# A nanobody against the PTS EIIB domain of a Mycoplasmatota protein

## The target and its site

The target was a PTS EIIB type-1 domain-containing protein from Mycoplasmatota, and the sequence used may be one domain of a longer protein. EIIB domains belong to the bacterial phosphotransferase system, which takes up sugars and phosphorylates them.

Target sequence: MKTSDKILMTFLTIITFGLIWIKWNKDKKHTKNTIYQLNKLPCDVEKLVENINLDNIVSIKKTSTRIIIQIKDSTLVNQQAIKDTKGVSGLFISSQSISIIFGEYTSAVYEELLKIKDK

The site combined helix and loop. Glu46, Lys47, Val49, Glu50, Asn51, Leu54 and Asp55 lay on helical segments, as did Ala81 and Ile116. Asn53, the stretch from Asp73 to Asn78, and Lys119 were in loops. The surface was therefore mixed: acidic at Glu46, Glu50 and Asp55, basic at Lys47 and Lys119, and greasy at Val49, Leu54, Leu76, Val77 and Ile116.

The binder was a nanobody of 118 residues, numbered sequentially along the chain shown rather than by an antibody scheme.

Starting nanobody: EVQLVESGGGLVQAGGSLRLSCAASGSISSFNSQRWYRQAPGKQRELVASIFSDGTTNYVDSVKGRFTISRDNAENTLYLQMNSLKPEDTAVYYCWDRPRGSLYTSYWGQGTQVTVSS

The predicted pose of the binder on its target:
Amino acid sequence: MKTSDKILMTFLTIITFGLIWIKWNKDKKHTKNTIYQLNKLPCDVEKLVENINLDNIVSIKKTSTRIIIQIKDSTLVNQQAIKDTKGVSGLFISSQSISIIFGEYTSAVYEELLKIKDK
Amino acid sequence: EVQLVESGGGLVQAGGSLRLSCAASGSISSFNSQRWYRQAPGKQRELVASIFSDGTTNYVDSVKGRFTISRDNAENTLYLQMNSLKPEDTAVYYCWDRPRGSLYTSYWGQGTQVTVSS
Repeated sequence: MKTSDKILMTFLTIITFGLIWIKWNKDKKHTKNTIYQLNKLPCDVEKLVENINLDNIVSIKKTSTRIIIQIKDSTLVNQQAIKDTKGVSGLFISSQSISIIFGEYTSAVYEELLKIKDK
Repeated sequence: EVQLVESGGGLVQAGGSLRLSCAASGSISSFNSQRWYRQAPGKQRELVASIFSDGTTNYVDSVKGRFTISRDNAENTLYLQMNSLKPEDTAVYYCWDRPRGSLYTSYWGQGTQVTVSS
């Protein structure tokens, strides 16, 4: 009974510690994500759309830190105006896409872009 | 509402020049971007040049160095200076306008014919 009790106590300790660690890391990660994804817009998103041209936008996607816009023609884009937009920390342009790094503002800007496009 | 009227088209020999004008009826402060398009018979309408309200311009590769888009804000008029014209520049040229704050609305002119003879 002593040996089986020690094994059981050790097993429960390992499981309990692992579950606490997983929950603690999950809570930390969730708290970090909440803090780093701001609900406030860093810029005038209608002005951002003017610099891309709404009729030039095919589709809009996001990652955790980027907004990726498929476009018809990169010559319709005012690159420098986008680079100078508050909240933009990076810009990559190809012939058929724009990738804009918005960091913690990504979700807020994405939602506003969808409202403008779907109107 | 914006109304656009193109002028300055016509017949010209290869190597010649034309200046297209597009008069807009809206206020000078209302434009966000303006463009010239062209459409040759049997072809799709294509962008030629664009200008933004901040003065930024873009051109399609086939006209770079030959065509210049510009604007007279006092006259509310868009221009396209076309130099070194080639027969392949033959098309109907259209001006296009998007007023400032008008994300969903744009306006087209009726077009002006440009014919470049060889």

In the starting model, CDR1 and CDR2 faced Asn53, Asp55 and the loop from Thr75 to Asn78, while CDR3 lay along Glu46 to Leu54 and reached Ile116 and Lys119. All structures and binding results described here were computed by a model; none was measured in a laboratory. Each design below was compared with the current lead, meaning the best design up to that point.

## Asp55, Ile116 and Lys47

The first design carried Arg35Lys/Phe52Leu. In CDR1, the nanobody's Arg35 hydrogen-bonded to target Asn53, formed a salt bridge with Asp55 and lay against Leu76. In CDR2, Phe52 covered Leu76, Val77 and Asn78. The pair was less likely to bind, by the model, so the start remained the current lead. Neither new side chain could be placed reliably. Leucine is greasy but lacks phenylalanine's aromatic ring, which may have mattered, though the two edits were not separated.

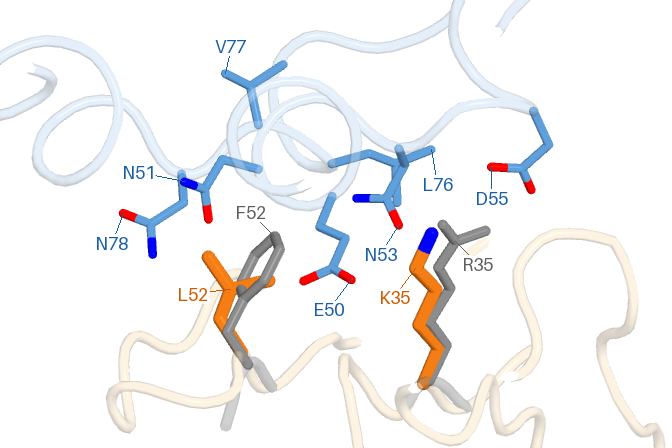
Close-up of Arg35Lys/Phe52Leu near target residues Asn53, Asp55, Leu76, Val77 and Asn78, with the old side chains in gray, the new ones in orange and the target's residues in blue. The close-ups each come from a single predicted structure, whose polar contacts are dashed; a bond that most other predictions lack is treated as absent in the text.

The next design moved to CDR3 with Tyr104Ile. Tyr104 nestled among target residues Leu54, Ile116 and Lys119, and its side chain hydrogen-bonded to the backbone of Ile116. The edit brought a predicted loss, and the starting nanobody stayed in place. The position of Ile104 was uncertain in the model. Isoleucine is greasy but has no hydroxyl, so it could not have made the tyrosine's hydrogen bond, a likely part of the cost.

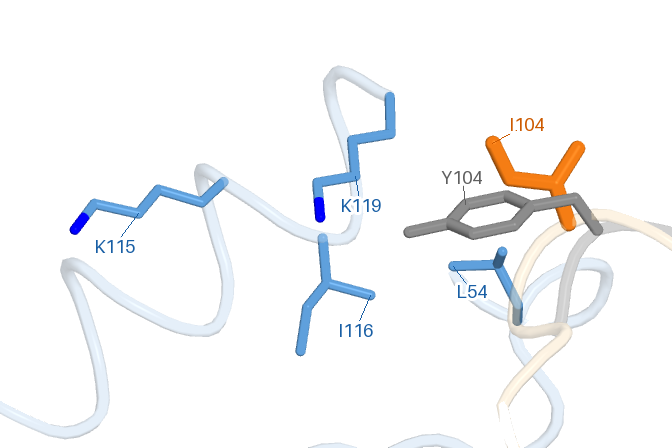
Close-up of Tyr104Ile near target residues Leu54, Ile116 and Lys119.

Arg100Trp, also in CDR3, replaced an arginine that sat close to the target's Lys47, a pairing of two positive charges. The result was inferior by the score, and the current lead did not change. Tryptophan removes the like charge, yet that did not produce a predicted benefit. With no dependable placement for Trp100, the contacts did not explain why.

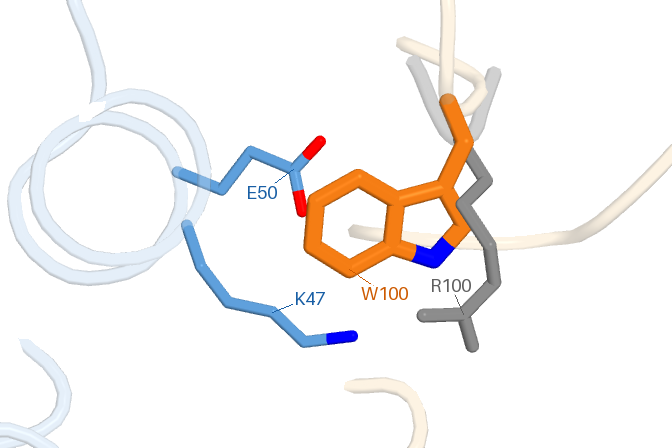
Close-up of Arg100Trp near target residues Lys47 and Glu50.

## Asn78 and Asn53

Thr56Val tested a CDR2 residue at the edge of the site, where Thr56 rested against target Asn78. The predicted effect was positive, and Val56 was carried forward in a new current lead. The valine kept the same contact with Asn78. The two side chains are similar in size, but valine lacks the hydroxyl, for which the model had shown no hydrogen bond to the target. Shedding that unpaired polar group is a plausible reason for the gain.

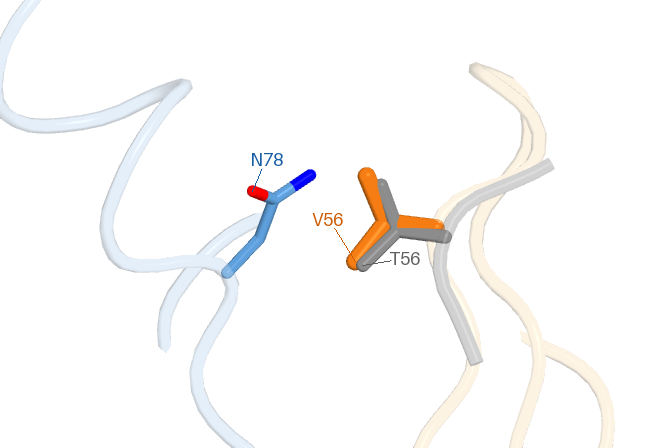
Close-up of Thr56Val near target residue Asn78.

Ser33Asn followed in CDR1, where Ser33 hydrogen-bonded to the target's Asn53. By the score this design was about level with the current lead, and the edit was not carried forward. Asn33 also hydrogen-bonded to Asn53, and the neighboring Asn32 gained a side-chain hydrogen bond to the backbone of Glu50. Since both serine and asparagine are polar and reached the same partner, a near-even result was reasonable, although the extra bond from Asn32 brought no clear predicted advantage.

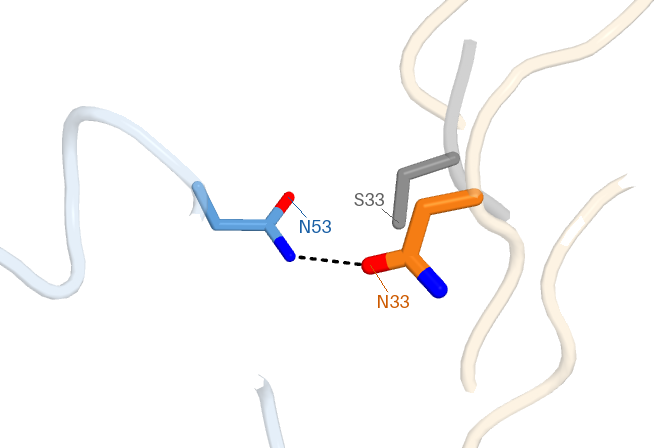
Close-up of Ser33Asn near target residue Asn53.

## The Leu76 to Asn78 loop and the Ile116 helix

Phe52Tyr/Arg98Lys changed CDR2 and CDR3 together. In the current lead, Phe52 covered Asn51, Leu76, Val77 and Asn78 of the target, and Arg98 formed a salt bridge with Asp55. The pair was predicted to diminish binding strongly, and the lead was kept. The model could not settle either new side chain. Lysine keeps arginine's positive charge and tyrosine keeps an aromatic ring, so these broad similarities were not enough to preserve the score. Which edit did the damage could not be told from this design.

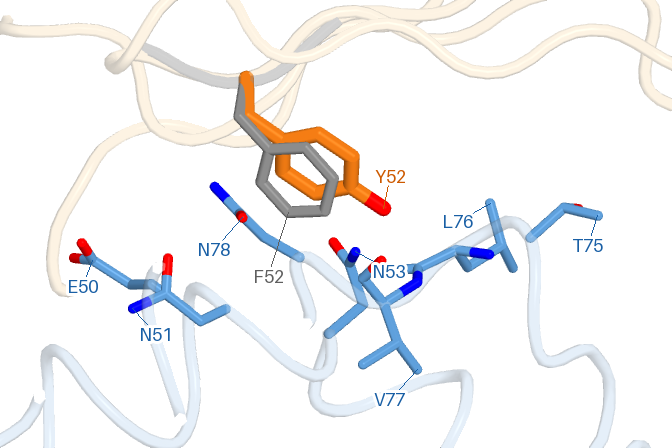
Close-up of Phe52Tyr, from the design that also carried Arg98Lys, near target residues Asn51, Leu76, Val77 and Asn78.

Tyr104Leu returned to the CDR3 tyrosine, which still lay against Leu54, Ile116 and Lys119 and hydrogen-bonded to the backbone of Ile116. There was a large predicted loss, so Tyr104 was retained. Leu104 had no trustworthy position. Like isoleucine, leucine offers a greasy side chain without a hydroxyl, which again suggests that grease alone could not do tyrosine's job here.

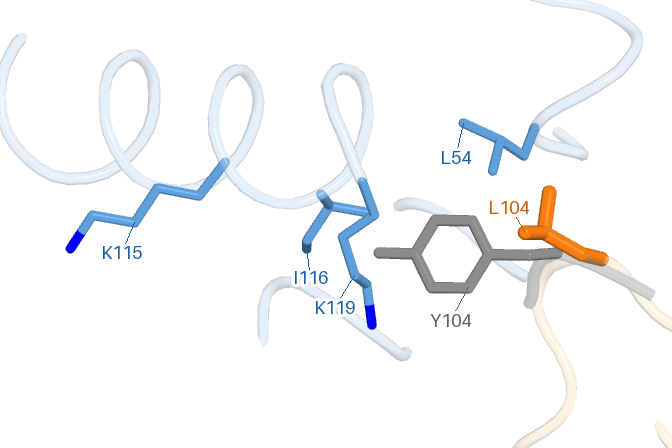
Close-up of Tyr104Leu near target residues Leu54, Ile116 and Lys119.

Phe52Gly/Val56Trp altered two CDR2 residues that both faced the loop. Phe52 spanned Asn51 and Leu76 to Asn78, while Val56 touched Asn78. Together the edits were far less likely to bind, by the model, and neither was adopted. No reliable contacts emerged for Gly52 or Trp56. Glycine has no side chain with which to replace the phenyl ring, so lost coverage of the loop is a fair inference, but the contribution of Trp56 remained unknown.

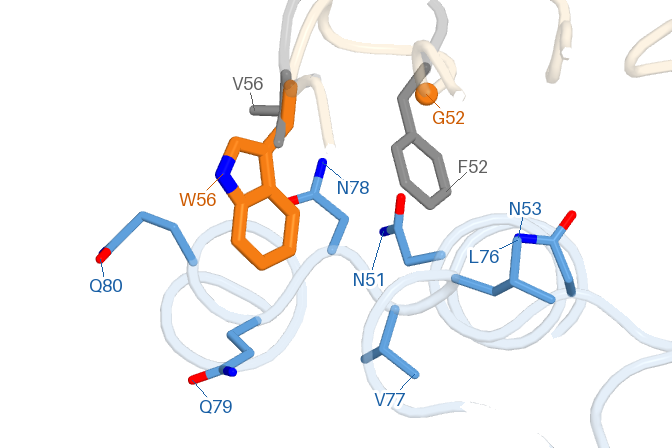
Close-up of Phe52Gly/Val56Trp near target residues Asn51, Leu76, Val77 and Asn78.

## Glu50 and its neighbors

Asn32Gly trimmed a CDR1 side chain that had been resting against the target's Glu50. This design was superior by the score, and Gly32 became part of the current lead. The glycine made no steady contact with the target. The contacts therefore did not explain the gain; they showed only that the model did not need Asn32's touch on Glu50.

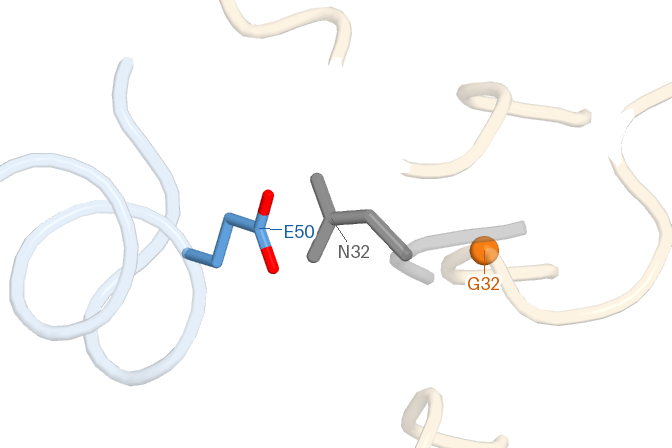
Close-up of Asn32Gly near target residue Glu50.

Phe52Thr/Gly101Arg paired a CDR2 edit with one in CDR3. Phe52 held its broad contact with Asn51, Leu76, Val77 and Asn78, while Gly101 made only a marginal contact with Glu50 in this lead. The predicted effect was strongly negative, and the lead stood. Both new residues lacked a well-defined pose. Threonine is smaller than phenylalanine and has no ring, so it probably covered the loop poorly. The part played by Arg101 could not be separated.

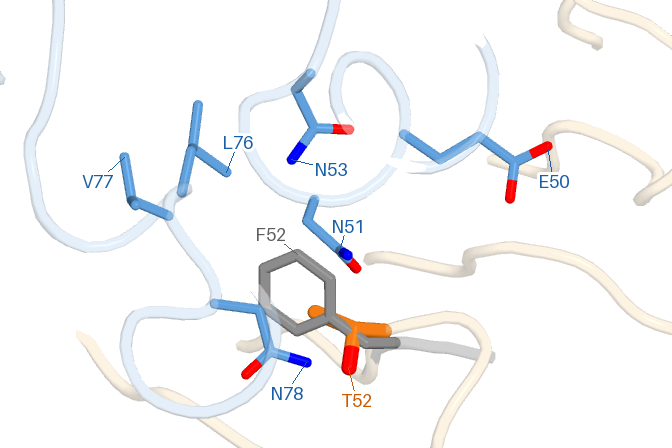
Close-up of Phe52Thr, from the design that also carried Gly101Arg, near target residues Asn51, Leu76, Val77 and Asn78.

Ser33Asn was tried again, now beside Gly32 instead of Asn32. In this setting Ser33 had only a slight contact with the target's Asn53. This time the edit was predicted to boost binding, and Asn33 joined the current lead. Its side chain hydrogen-bonded to both Asn53 and the backbone of Glu50, and Ser50 in CDR2 gained a hydrogen bond to the backbone of Thr75. Asparagine's larger polar side chain probably helped by serving two partners at once. The same edit had been neutral beside Asn32, so its predicted value appeared to depend on its neighbor.

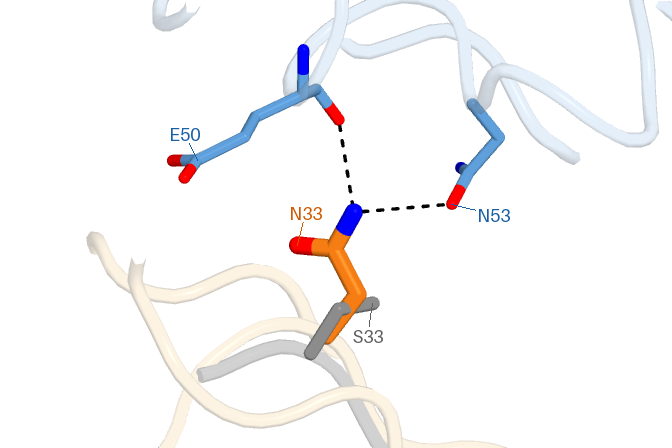
Close-up of Ser33Asn near target residues Glu50 and Asn53.

## Ile116, Asn53 and the Leu76 to Asn78 loop

Tyr104Leu was also repeated on the updated lead. Tyr104 had kept its contacts with Leu54, Ile116 and Lys119, along with the hydrogen bond to Ile116's backbone. The model again gave a large predicted loss, and the tyrosine stayed. Here Leu104 could be placed, and it touched only Leu54. The missing contacts with Ile116 and Lys119, including the hydrogen bond, offer a likely explanation.

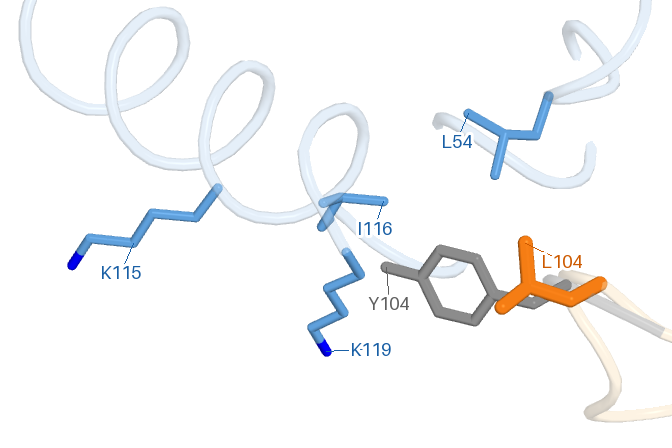
Close-up of Tyr104Leu near target residues Leu54, Ile116 and Lys119.

Asn33Arg tested a long, charged side chain where Asn33 hydrogen-bonded to Asn53 and to the backbone of Glu50. The design was far inferior by the score, leaving Asn33 in the lead. No firm position was found for Arg33. Its greater bulk may not have suited a spot where the smaller serine and asparagine had both been accommodated, even with the acidic Glu50 nearby.

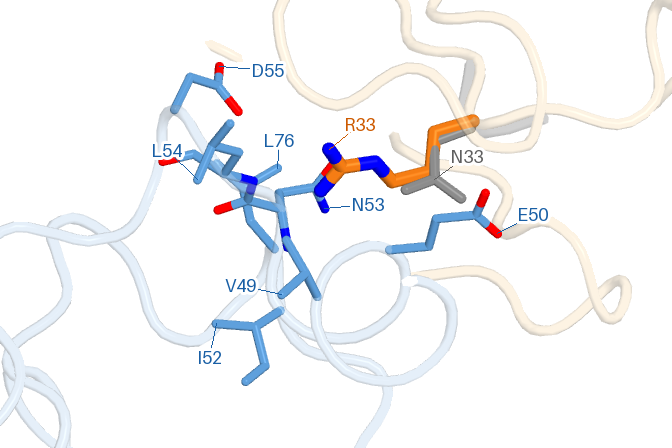
Close-up of Asn33Arg near target residues Glu50, Asn53 and Asp55.

Phe52Tyr now appeared without a companion edit. Phe52 was still lying across Asn51, Leu76, Val77 and Asn78. The tyrosine was much less likely to bind, by the model, and phenylalanine was kept. Tyr52 touched Asn51 and Asn78, and its side chain hydrogen-bonded to Asn53 and to the backbone of Leu76, Val77 and Asn78. Elsewhere, Ser50 lost its hydrogen bond to the backbone of Thr75, Asn58 lost its packing on Thr75, and Gly101 lost its backbone hydrogen bond to Glu50. The added hydroxyl is polar, and its new bonds apparently did not repay the lost greasy contact and the changes around it.

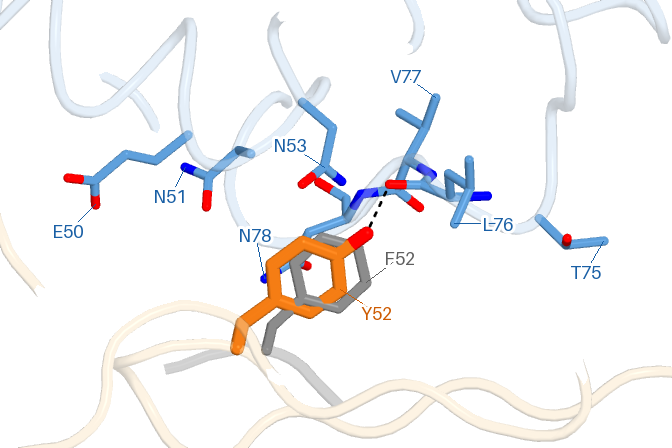
Close-up of Phe52Tyr near target residues Asn51, Asn53, Leu76, Val77 and Asn78.

Phe52Ser took the same position to a small polar residue, giving up the phenyl ring's cover over Asn51 and Leu76 to Asn78. A large predicted loss followed, and the lead was unchanged. Ser52 had no clear pose. Serine is probably too small and too polar to replace a ring against Leu76 and Val77.

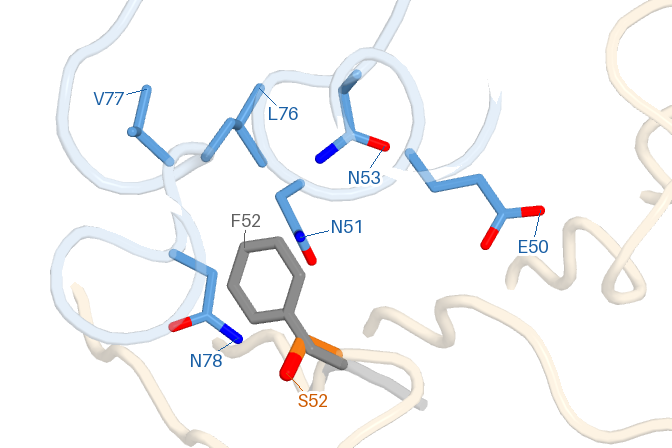
Close-up of Phe52Ser near target residues Asn51, Leu76, Val77 and Asn78.

Phe52Arg/Asp54Leu changed the loop-facing phenylalanine along with Asp54, another CDR2 residue, which hydrogen-bonded to the target's Asn78. Binding was predicted to be greatly diminished, and both original residues remained. The model was unsure where Arg52 and Leu54 lay. Leucine's side chain cannot hydrogen-bond, and arginine puts a charge where a greasy ring had been; either change could have contributed, and the design did not tell them apart.

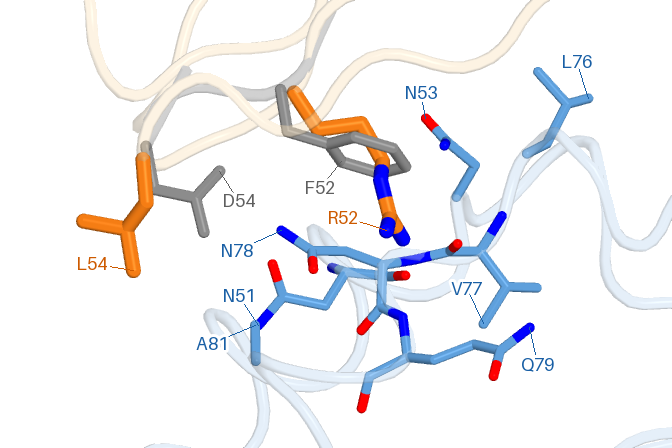
Close-up of Phe52Arg/Asp54Leu near target residues Asn51, Leu76, Val77 and Asn78.

## Val49, Lys119 and Asp55

Leu103Asp changed a CDR3 leucine that lay against the target's Glu46 and Val49. The predicted effect was negative, and Leu103 was retained. Asp103 formed a salt bridge with Lys119, and Arg100 gained one with Glu50. Against that, Gly101 lost its backbone hydrogen bond to Glu50, and Tyr104 lost its hydrogen bond to the backbone of Ile116. A charged aspartate is a poor substitute for leucine against Val49, which may be why two new salt bridges did not rescue the score.

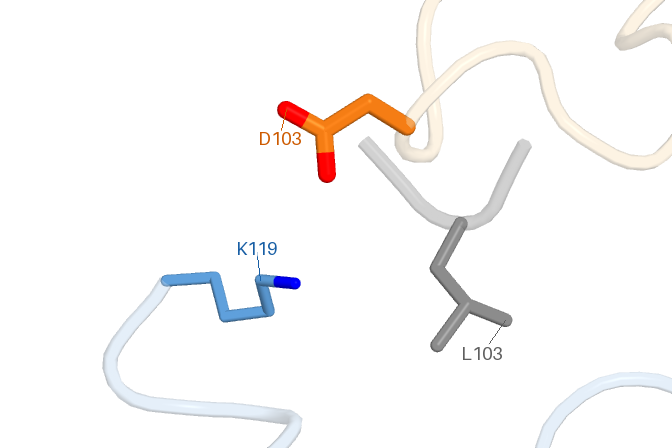
Close-up of Leu103Asp near target residue Lys119.

Thr57Ala/Arg98Gln combined a CDR2 residue that had no steady contact with the target and a CDR3 arginine that hydrogen-bonded to Asn53 and formed a salt bridge with Asp55. The pair gave a large predicted gain, and both edits entered the current lead. Ala57 still had no steady contact, and Gln98 only grazed Asn53. Leu47, a framework residue, gained packing on Thr75. The listed contacts did not account for so large a gain, and the credit could not be divided between the edits. They did show that the salt bridge from Arg98 was not essential in the model; Arg35 still formed one with Asp55.

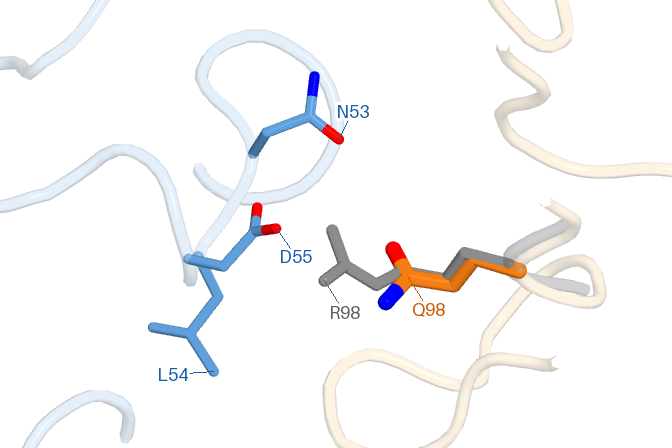
Close-up of Arg98Gln, from the design that also carried Thr57Ala, near target residues Asn53, Leu54 and Asp55.

That last lead was the best design overall, and it was far superior to the start by the score. It carried Asn32Gly/Ser33Asn/Thr56Val/Thr57Ala/Arg98Gln, and the model was confident of its predicted interface.

Final nanobody: EVQLVESGGGLVQAGGSLRLSCAASGSISSFGNQRWYRQAPGKQRELVASIFSDGVANYVDSVKGRFTISRDNAENTLYLQMNSLKPEDTAVYYCWDQPRGSLYTSYWGQGTQVTVSS

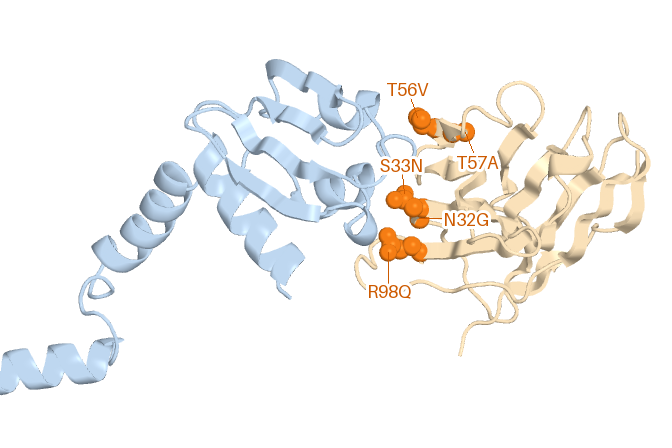
The whole final complex, with the target in pale blue, the binder in pale orange and the side chains that differ from the start shown as orange spheres.

## What this target wants from a binder

The predictions favored a large, purely greasy aromatic residue at nanobody position 52, lying over the target's Leu76, Val77 and Asn78. Phenylalanine was never bettered there. Tyrosine and serine each failed alone by the score; leucine, glycine, threonine and arginine were tried only alongside other edits, so their separate costs are less certain.

Position 104 favored tyrosine, which combined contact with Leu54, Ile116 and Lys119 with a hydrogen bond to Ile116's backbone. Isoleucine and leucine both fell short. At position 103, the predictions favored greasy leucine against Val49 over charged aspartate.

Near Glu50 and Asn53, they favored glycine at 32 and a modest polar side chain at 33. Asparagine was the better choice at 33 once Gly32 was present, while arginine was strongly disfavored. Valine suited position 56 beside Asn78 better than threonine did; tryptophan there was never tested alone.

Toward Asp55, the final model kept Arg35 as its salt-bridge partner and did without the one from Arg98. Gln98 is worth keeping together with Ala57, since their effects were not separated. Lysine at 35 or 98, arginine at 101 and leucine at 54 all appeared only in losing pairs, so they remain doubtful rather than excluded. At position 100, tryptophan was disfavored for reasons the contacts did not reveal.

The broader lesson is that new polar contacts did not guarantee a better prediction. Tyr52 and Asp103 both gained them and still lost ground. For this site, the model favored keeping the greasy contacts of Phe52, Tyr104 and Leu103 intact and making small adjustments around them.